# Mutational analysis of a minibinder against exocyst complex component 5

The target was exocyst complex component 5 from Rhabditida.

Target sequence: MTNHYFSTYVEDLEQEPFDAIDFVERLAWRLTGGKDDINVTDLKTKFEEEIGNLQMLSEQFQSKINSLEQQCSNDKREYLNVLHKLHEQNADAMDKLKQLDSTMQTVSTKVVHLGDQLESVHLPRARANEALQLMKHFDEFLADQPLSSDIFTDPDRLLESAVMIQKLSSISQELAKDKYSNVQIRITHKYDEIERLMLEEFVRAHRQGNWRRMHEIAAILADFKGYSQCLDAFIEHMQINAFRGDNVFDDILSLCQKTKPMLKEIFPNPDQVMSKLILNLFRGKLQEVIKTKLSDSENDLEAYLTTVYDLYS

Starting binder sequence: SKELEKEKEEMKKKIKKLYKYLLSKAPPSKHKLLFSIYRLILFLVDEFGPGSPIVQFFTRVMIMIAN

Computed backbone of the complex, before any changes:
Amino acid sequence: MTNHYFSTYVEDLEQEPFDAIDFVERLAWRLTGGKDDINVTDLKTKFEEEIGNLQMLSEQFQSKINSLEQQCSNDKREYLNVLHKLHEQNADAMDKLKQLDSTMQTVSTKVVHLGDQLESVHLPRARANEALQLMKHFDEFLADQPLSSDIFTDPDRLLESAVMIQKLSSISQELAKDKYSNVQIRITHKYDEIERLMLEEFVRAHRQGNWRRMHEIAAILADFKGYSQCLDAFIEHMQINAFRGDNVFDDILSLCQKTKPMLKEIFPNPDQVMSKLILNLFRGKLQEVIKTKLSDSENDLEAYLTTVYDLYS
Amino acid sequence: SKELEKEKEEMKKKIKKLYKYLLSKAPPSKHKLLFSIYRLILFLVDEFGPGSPIVQFFTRVMIMIAN
Repeated sequence: MTNHYFSTYVEDLEQEPFDAIDFVERLAWRLTGGKDDINVTDLKTKFEEEIGNLQMLSEQFQSKINSLEQQCSNDKREYLNVLHKLHEQNADAMDKLKQLDSTMQTVSTKVVHLGDQLESVHLPRARANEALQLMKHFDEFLADQPLSSDIFTDPDRLLESAVMIQKLSSISQELAKDKYSNVQIRITHKYDEIERLMLEEFVRAHRQGNWRRMHEIAAILADFKGYSQCLDAFIEHMQINAFRGDNVFDDILSLCQKTKPMLKEIFPNPDQVMSKLILNLFRGKLQEVIKTKLSDSENDLEAYLTTVYDLYS
Repeated sequence: SKELEKEKEEMKKKIKKLYKYLLSKAPPSKHKLLFSIYRLILFLVDEFGPGSPIVQFFTRVMIMIAN
């Protein structure tokens, strides 16, 4: 009786839009069993009973509402406690990472110090052998004979010859020009040759997609006097066929995004190389777009462009 | 590092406000070009930092394009 009766009440009360007059009228009809001949006192008694039933139903809904609100409050509190615990665990994990990093820095410092102690014997012998090799190869340049040493004639030893010629070039610049001008000329000539061969091998490795080889070459080229010019030549090579759209800024962004991971893997100075790429793209294509799209020729813009170019060059 | 990322995001918000302003003033024929340089500037903020001369340069170019 009560469960079926409450289910019927709920259905009537849930109607949208709710009409209280219609509800009472339907209720009156149900209470009388559809009979038209009804005593007013009897109907009053039945309505008084139904008011009590509605009050009980209201109390039951309020009790259920209160129970659900308490459950929500408890669940919210538990959720906040879990959130706080996770925050504490994250903070503790971050502190442990900082402690690990500090420990690794301490161990690294101790390893370097131990390495310095071991080097106190090995470094003088290694430096003496390096000096002997430098003197041997310097004597080769002093002689008026073609270079016969394998380091300068074997194509597979290009990277070794690059390291050697860079050192020989540095030494030759400290010598008196009146006594050693011929040696200085020969060393400079070989230096330029090796620099050119290194760039050619770098471009070849780029065509082959061999980033490891490119990294090896770039690390050595970074110490050469013409490194900036080598970078400019490589950057110009990369730009071939890069600009085919209508919008130079989209083309620049696309090229930079495609090139960024390559530069990070290959070069010791990837941010500087990216800066040179962007500025060289401006020199070639963007400057033409600026002149065409911006009919106002302003000396401020040209001066500012020169300043930015010089700052990054 | 968290300080640098906050500065980058703050700069990106400023550039977005400037872009929206310039877009409202520029003729429709320039709208694609303004969007393209705006995207490039956002990339450059991530790469070189918010105060870099390169970011300042391209921001000035974006302003000139809108005029």

All structures and changes in binding described here were computed rather than measured.

## 1. R39H+L44V+P53V+F58Y

In binder helix 2, R39 formed a salt bridge with target D250, and L44 grazed target I278. In helix 3, P53 lay against target L311 and Y312, and F58 against target F249, I278 and L286. Mutating all four was predicted to destabilize the complex relative to the starting sequence, which remained the parent. No reliable pose emerged; the loss of arginine's charge or the burial of a tyrosine hydroxyl may have contributed.

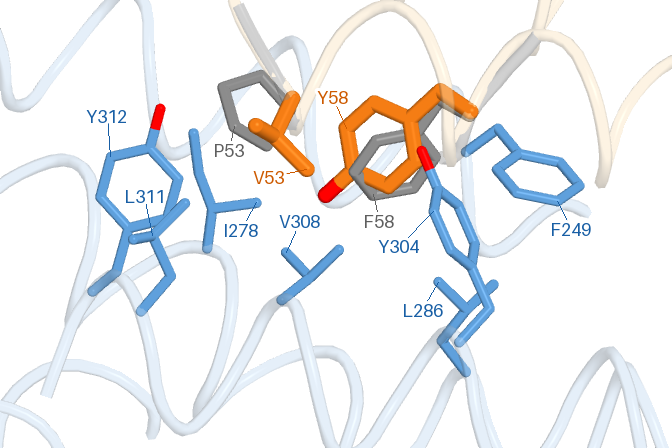
P53V and F58Y overlaid on the parent pose near target F249, I278 and Y312, with old side chains gray, new ones orange and target residues blue. Only one of the repeated predictions is pictured each time, with dashes for its possible hydrogen bonds; only those that persist from model to model count as bonds in the text.

## 2. S36M+E47D

Binder S36 hydrogen-bonded to target N247 and D250, while E47 paired with target K260 close to the like-charged D271. By the model, this design was less likely to bind. Its placement was uncertain, but methionine cannot reproduce serine's hydroxyl bonds, and aspartate keeps the negative charge with less reach.

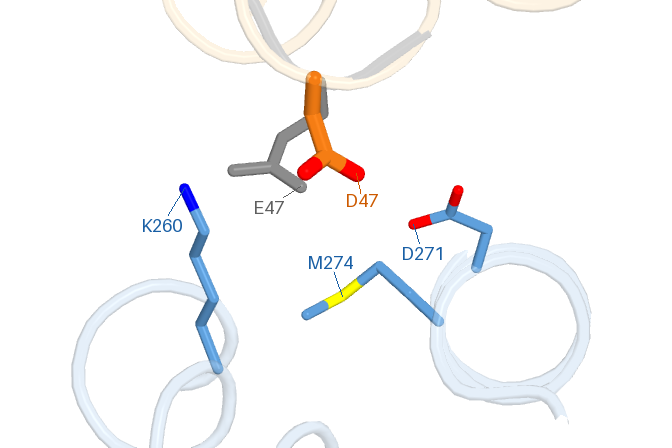
E47D on the parent pose, beside target K260, D271 and M274.

## 3. H31K+S36Q

In helix 2, H31 had no steady target contact, whereas S36 bonded to target N247 and D250. The mutations were predicted to destabilize the complex and left its geometry unresolved. Glutamine can form hydrogen bonds, but may have been too long to replace serine here.

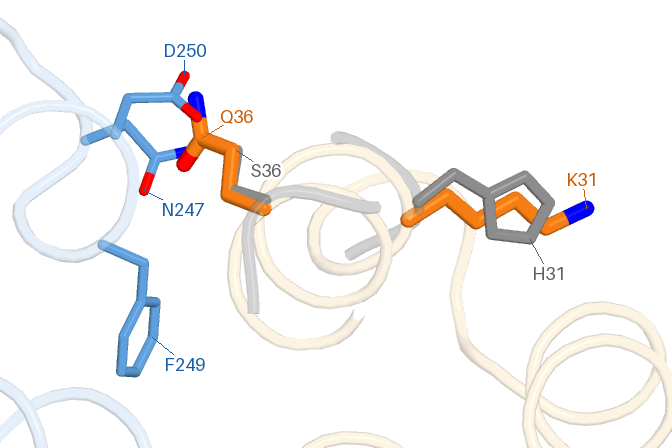
S36Q and H31K on the parent pose, with target N247, F249 and D250.

## 4. R39K+L44K+I54M+I65T

Besides the salt-bridging R39 and peripheral L44, this design altered helix 3 at I54, which touched target S275 and Y312, and I65, which touched target F249 and L294. Binding became less likely in the model, and no dependable pose was found. Lysine at 44 and threonine at 65 plausibly suited their nonpolar surroundings poorly.

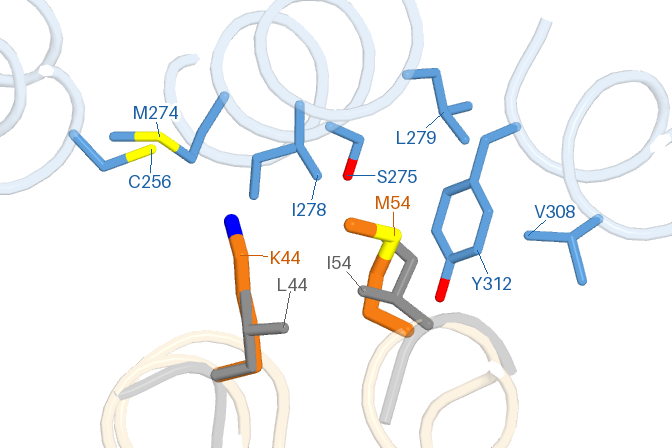
I54M and L44K on the parent pose, near target S275, I278 and Y312.

## 5. F43T+Q56M

Binder F43 rested on target L253, C256 and Q257, while Q56 only brushed target Y304. The prediction was a less stable complex. New contacts could not be assigned, although threonine was probably too small to cover the surface beneath the ring.

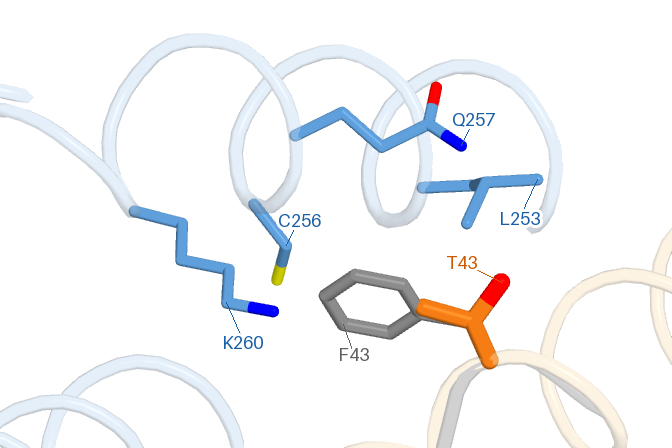
F43T on the parent pose, facing target L253, C256 and Q257.

## 6. L33Y+I37T+L40D+F43Y

Along helix 2, L33 and I37 met target F249, L40 met target I252 and L253, and F43 also covered L253. Together the mutations were predicted to destabilize the complex. With no clear pose, the likeliest explanation was the cost of burying an aspartate against hydrocarbon side chains.

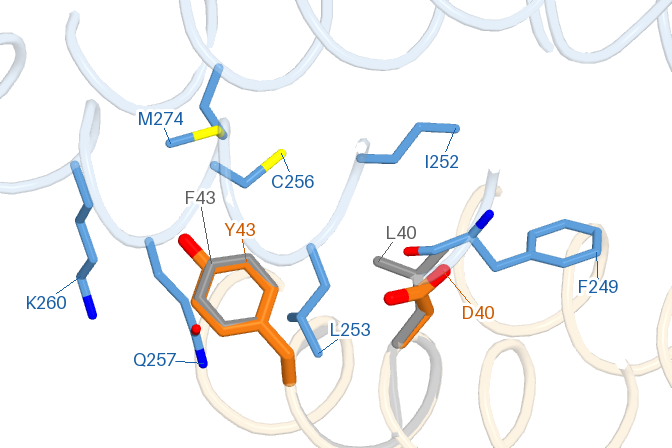
F43Y and L40D on the parent pose, by target I252, L253 and C256.

## 7. K14L+L34I+S36Q+I37M

Binder K14 and L34 made no lasting target contacts; S36 bonded to target N247 and D250, and I37 touched target F249. The model rated this design less likely to bind and could not position it confidently. Longer side chains at 36 and 37 may have crowded the interface.

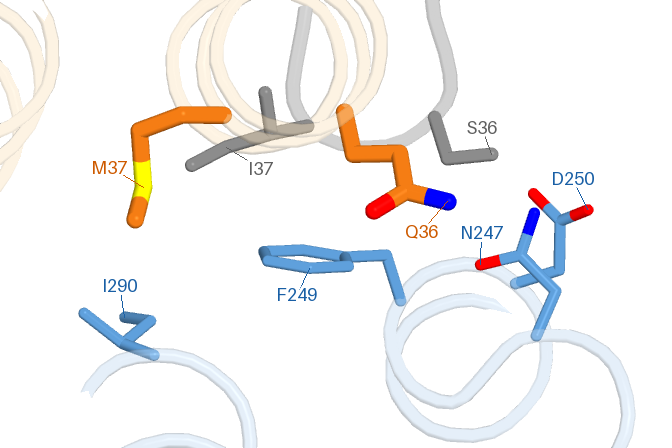
S36Q and I37M with target N247, F249 and D250.

## 8. L40F+F43W

These binder positions sat a turn apart, L40 on target I252 and L253, and F43 on target L253, C256 and Q257. The pair of mutations was predicted to stabilize the complex and entered the parent sequence.

F40 kept leucine's partners and reached target I278, while W43 exchanged target Q257 for M274. Binder R39 lost its packing against target L253. The larger rings probably spanned the neighboring target helices more fully, though neither mutation was tested alone.

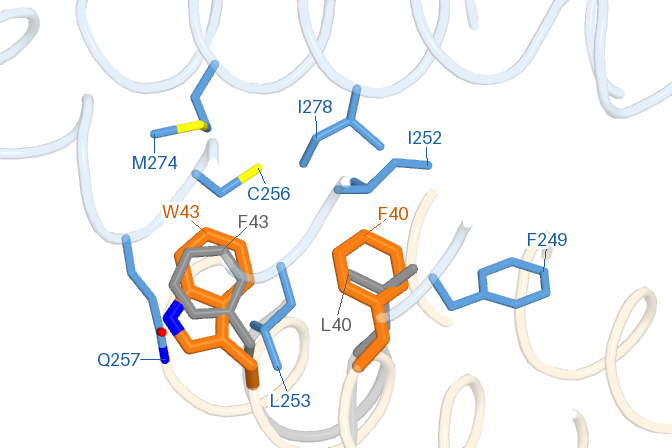
F43W and L40F among target I252, L253, C256, M274 and I278.

## 9. S36G+I37L

In the new parent sequence, S36 still bonded to target N247 and D250, and I37 still met target F249. Strong destabilization was predicted, without a trustworthy pose. Glycine lacks the hydroxyl and tends to loosen helices, either of which could have mattered.

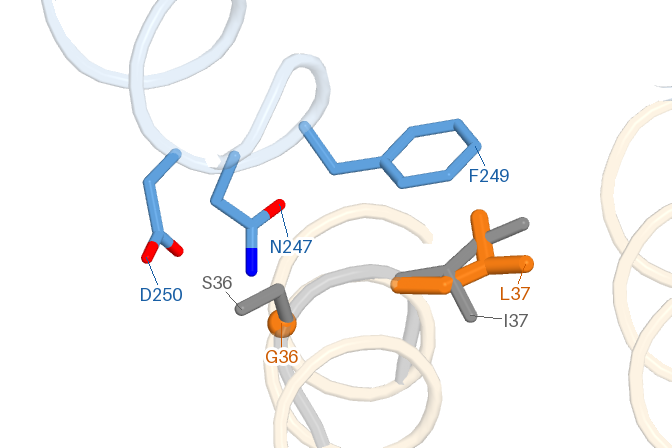
S36G and I37L on the parent pose, near target N247, F249 and D250.

## 10. I37M+W43I

Binder I37 contacted target F249, and W43 covered target L253, C256 and M274. This design was much less likely to bind, by the model. Its contacts were undetermined, but the result, like that of design 5, suggested that a β-branched residue poorly replaces a broad ring at 43.

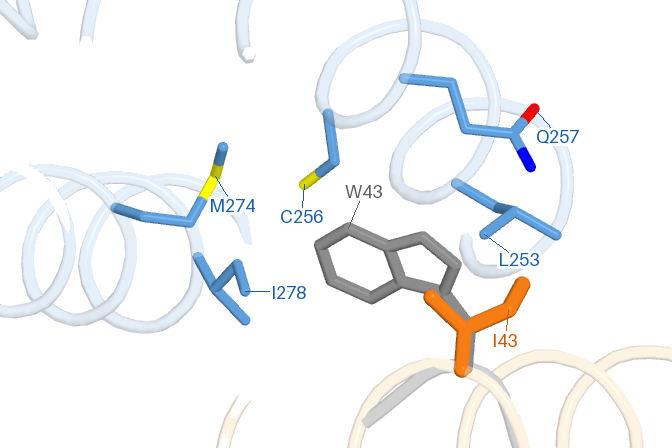
W43I on the parent pose, against target L253, C256 and M274.

## 11. E47N+F48L

Binder E47 formed a salt bridge with target K260, and F48 lay on target D271, M274 and I278. The mutations were predicted to stabilize the complex greatly, and both were carried forward.

N47 hydrogen-bonded to target K260, L48 retained target D271 and M274, and R39 regained target L253, although I54 lost target I278. A neutral amide may have engaged the lysine without bringing negative charge near D271, and leucine may have fitted more easily. The contacts alone did not explain so large a gain.

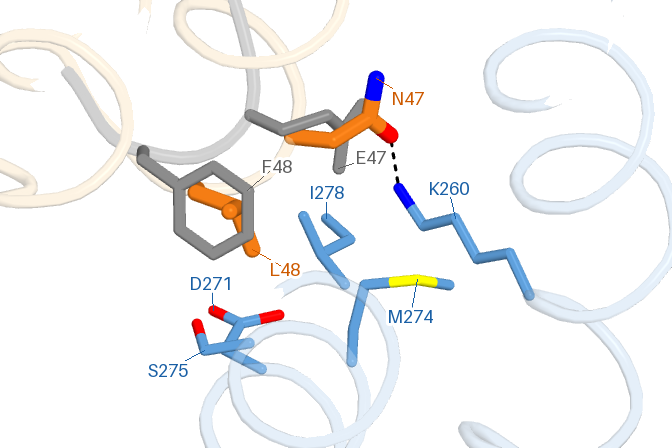
F48L and E47N beside target K260, D271 and M274.

## 12. E7A+K14A+L33Q+I37A

E7 and K14, in binder helix 1, lacked steady target contacts. L33 touched target F249 and K293, and I37 shared F249. By the model this design was more likely to bind, and it became the parent sequence.

Q33 and A37 both stayed on target F249, which F40 now reached too. Binder I54 recovered target I278 and gained a backbone hydrogen bond to Y312, while N47 and M64 lost some packing. Alanine at 37 may have let the binder settle closer, but the other mutations could also have contributed.

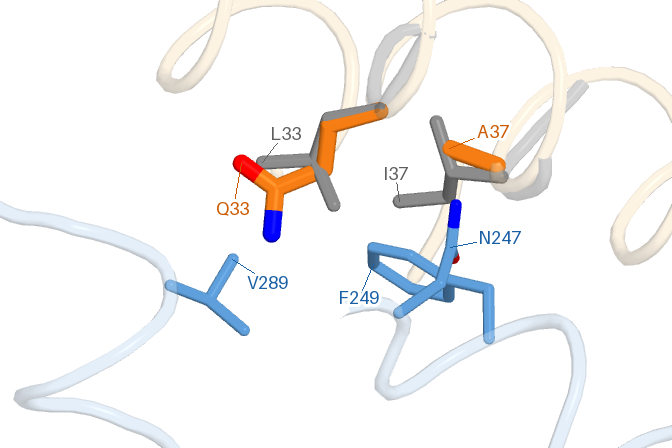
L33Q and I37A near target N247, F249 and V289, with the old binder overlaid on the new pose.

## 13. S36D+I63W

Binder S36 bonded to target N247 and D250, and I63 skimmed target L83. A less stable complex was predicted. D36 kept a hydrogen bond to N247 but sat near the negative D250, suggesting repulsion. Binder Q33 also lost target F249, and W63 found no steady partner.

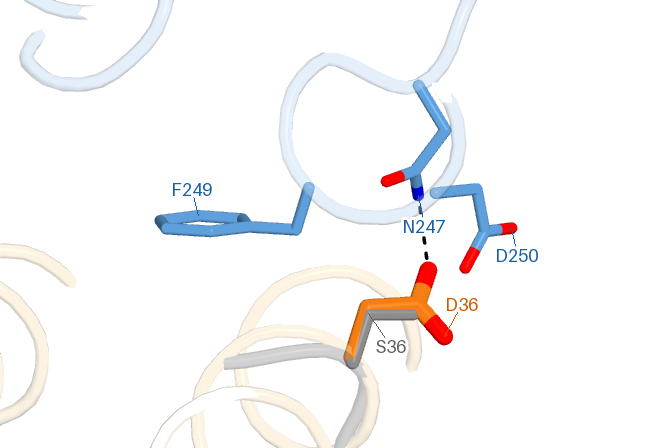
S36D near target N247, F249 and D250, with the old binder overlaid on the new pose.

## 14. A14I+N47G

Binder A14 had no persistent target contact, while N47 hydrogen-bonded to target K260. The model made binding far less likely and gave no reliable arrangement. Removing the amide and placing glycine in helix 2 were both plausible causes, although A14I could not be excluded.

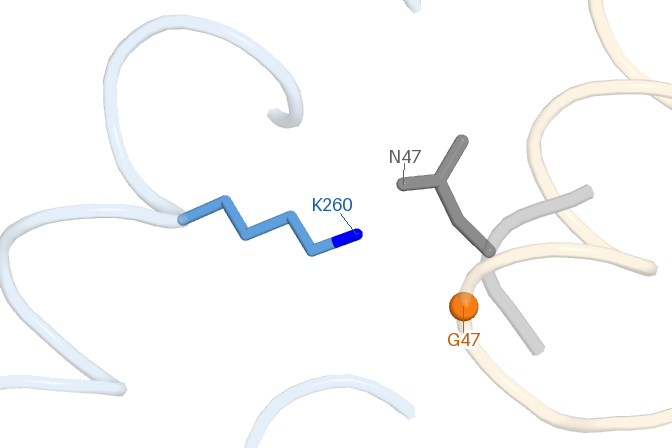
N47G beside target K260.

## 15. Y21W+R60K

Y21 in helix 1 rested on target D75 and Y79, and R60 in helix 3 on target Y304. Predicted stability was essentially unchanged, so the parent sequence was kept. The pose shifted, with K60 still on Y304 and W21 lacking a steady contact, which suggested that the helix 1 contact contributed little.

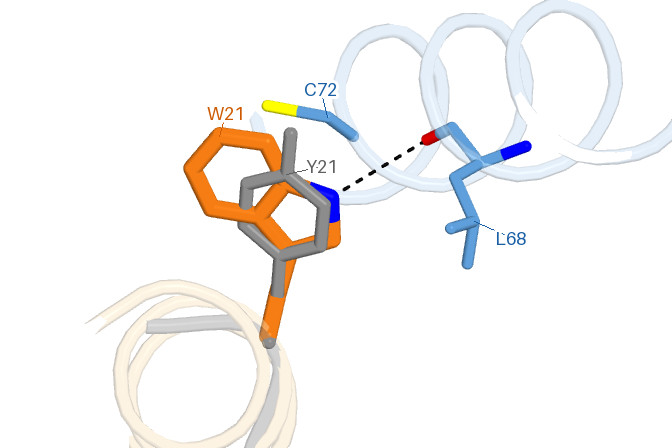
Y21W with target L68 and C72, the old binder overlaid on the new pose.

## 16. Y21W+L48S+Q56E+I65K

Binder Y21 touched target D75 and Y79, L48 touched D271 and M274, and I65 touched F249 and V289; binder Q56 grazed target N90 and Y304. This combination was predicted to destabilize the complex severely.

W21, S48 and K65 all disengaged, and E56 remained marginal. Binder F40 lost target F249, and I54 its backbone bond to target Y312. Since Y21W had been tolerated in design 15, the polar replacements at 48 and 65 were the likelier causes.

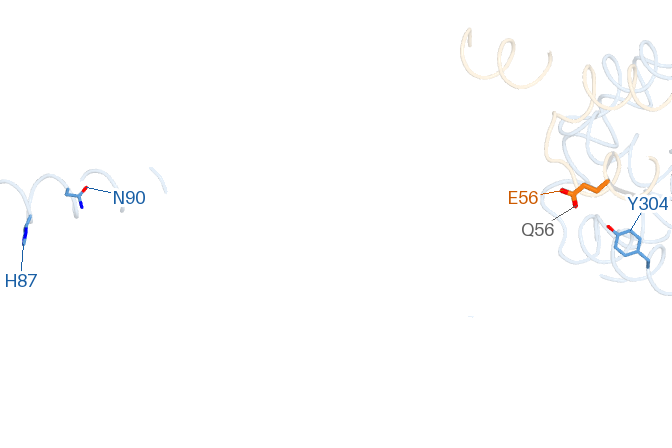
Q56E near target H87, N90 and Y304.

## 17. S52L+F58Y+V61Y+M64F

Binder loop residue S52 brushed target Y312. In helix 3, F58 met target F249, I278 and F282, V61 met F282 and L301, and M64 met I290, S297 and L301. The design was far less likely to bind, by the model, and had no well-defined pose. The added bulk probably overfilled a closely packed hydrophobic surface.

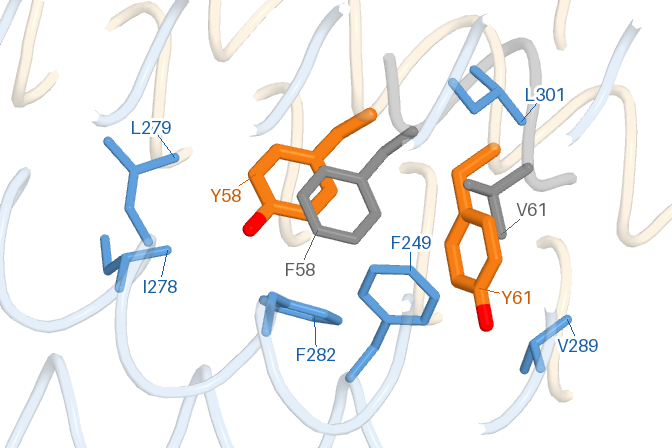
F58Y and V61Y among target F249, I278, F282 and L301.

## The final design and what the target favors

Design 12 was the best overall, carrying E7A+K14A+L33Q+I37A+L40F+F43W+E47N+F48L. Its interface was confidently modelled, and it was predicted to be far more likely to bind than the starting sequence.

Final binder sequence: SKELEKAKEEMKKAIKKLYKYLLSKAPPSKHKQLFSAYRFILWLVDNLGPGSPIVQFFTRVMIMIAN

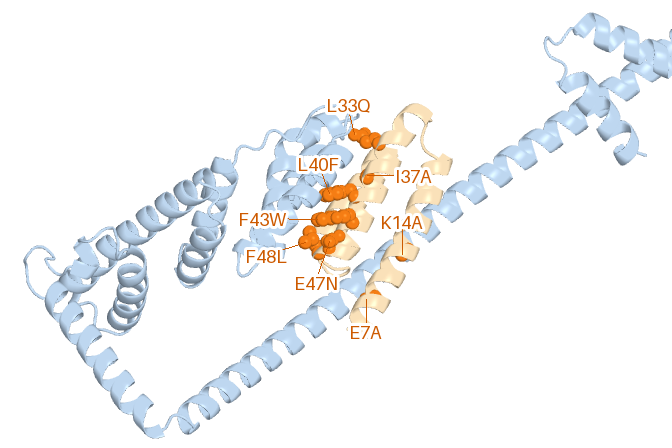
The final complex, with the target pale blue, the binder pale orange and side chains that differ from the start as orange spheres.

The predictions favored a largely hydrophobic interface carried by binder helices 2 and 3, although mutations always came in groups, so individual preferences remain inferences. On helix 2, they favored phenylalanine at 40 and tryptophan at 43 over target L253, alanine at 37 against target F249, and leucine at 48 against target M274. Polar residues bordered this patch: S36 bonded to target N247 and D250, R39 paired with D250, and a neutral N47 engaged target K260. On helix 3, the original P53, I54, F57, F58, V61, M64 and I65 supplied the nonpolar packing, though F57 was never varied.

The predictions disfavored designs that replaced S36, put glycine in helix 2, shrank the side chain at 43, introduced polar or charged residues at 40, 48 or 65, or added aromatic bulk across 58, 61 and 64.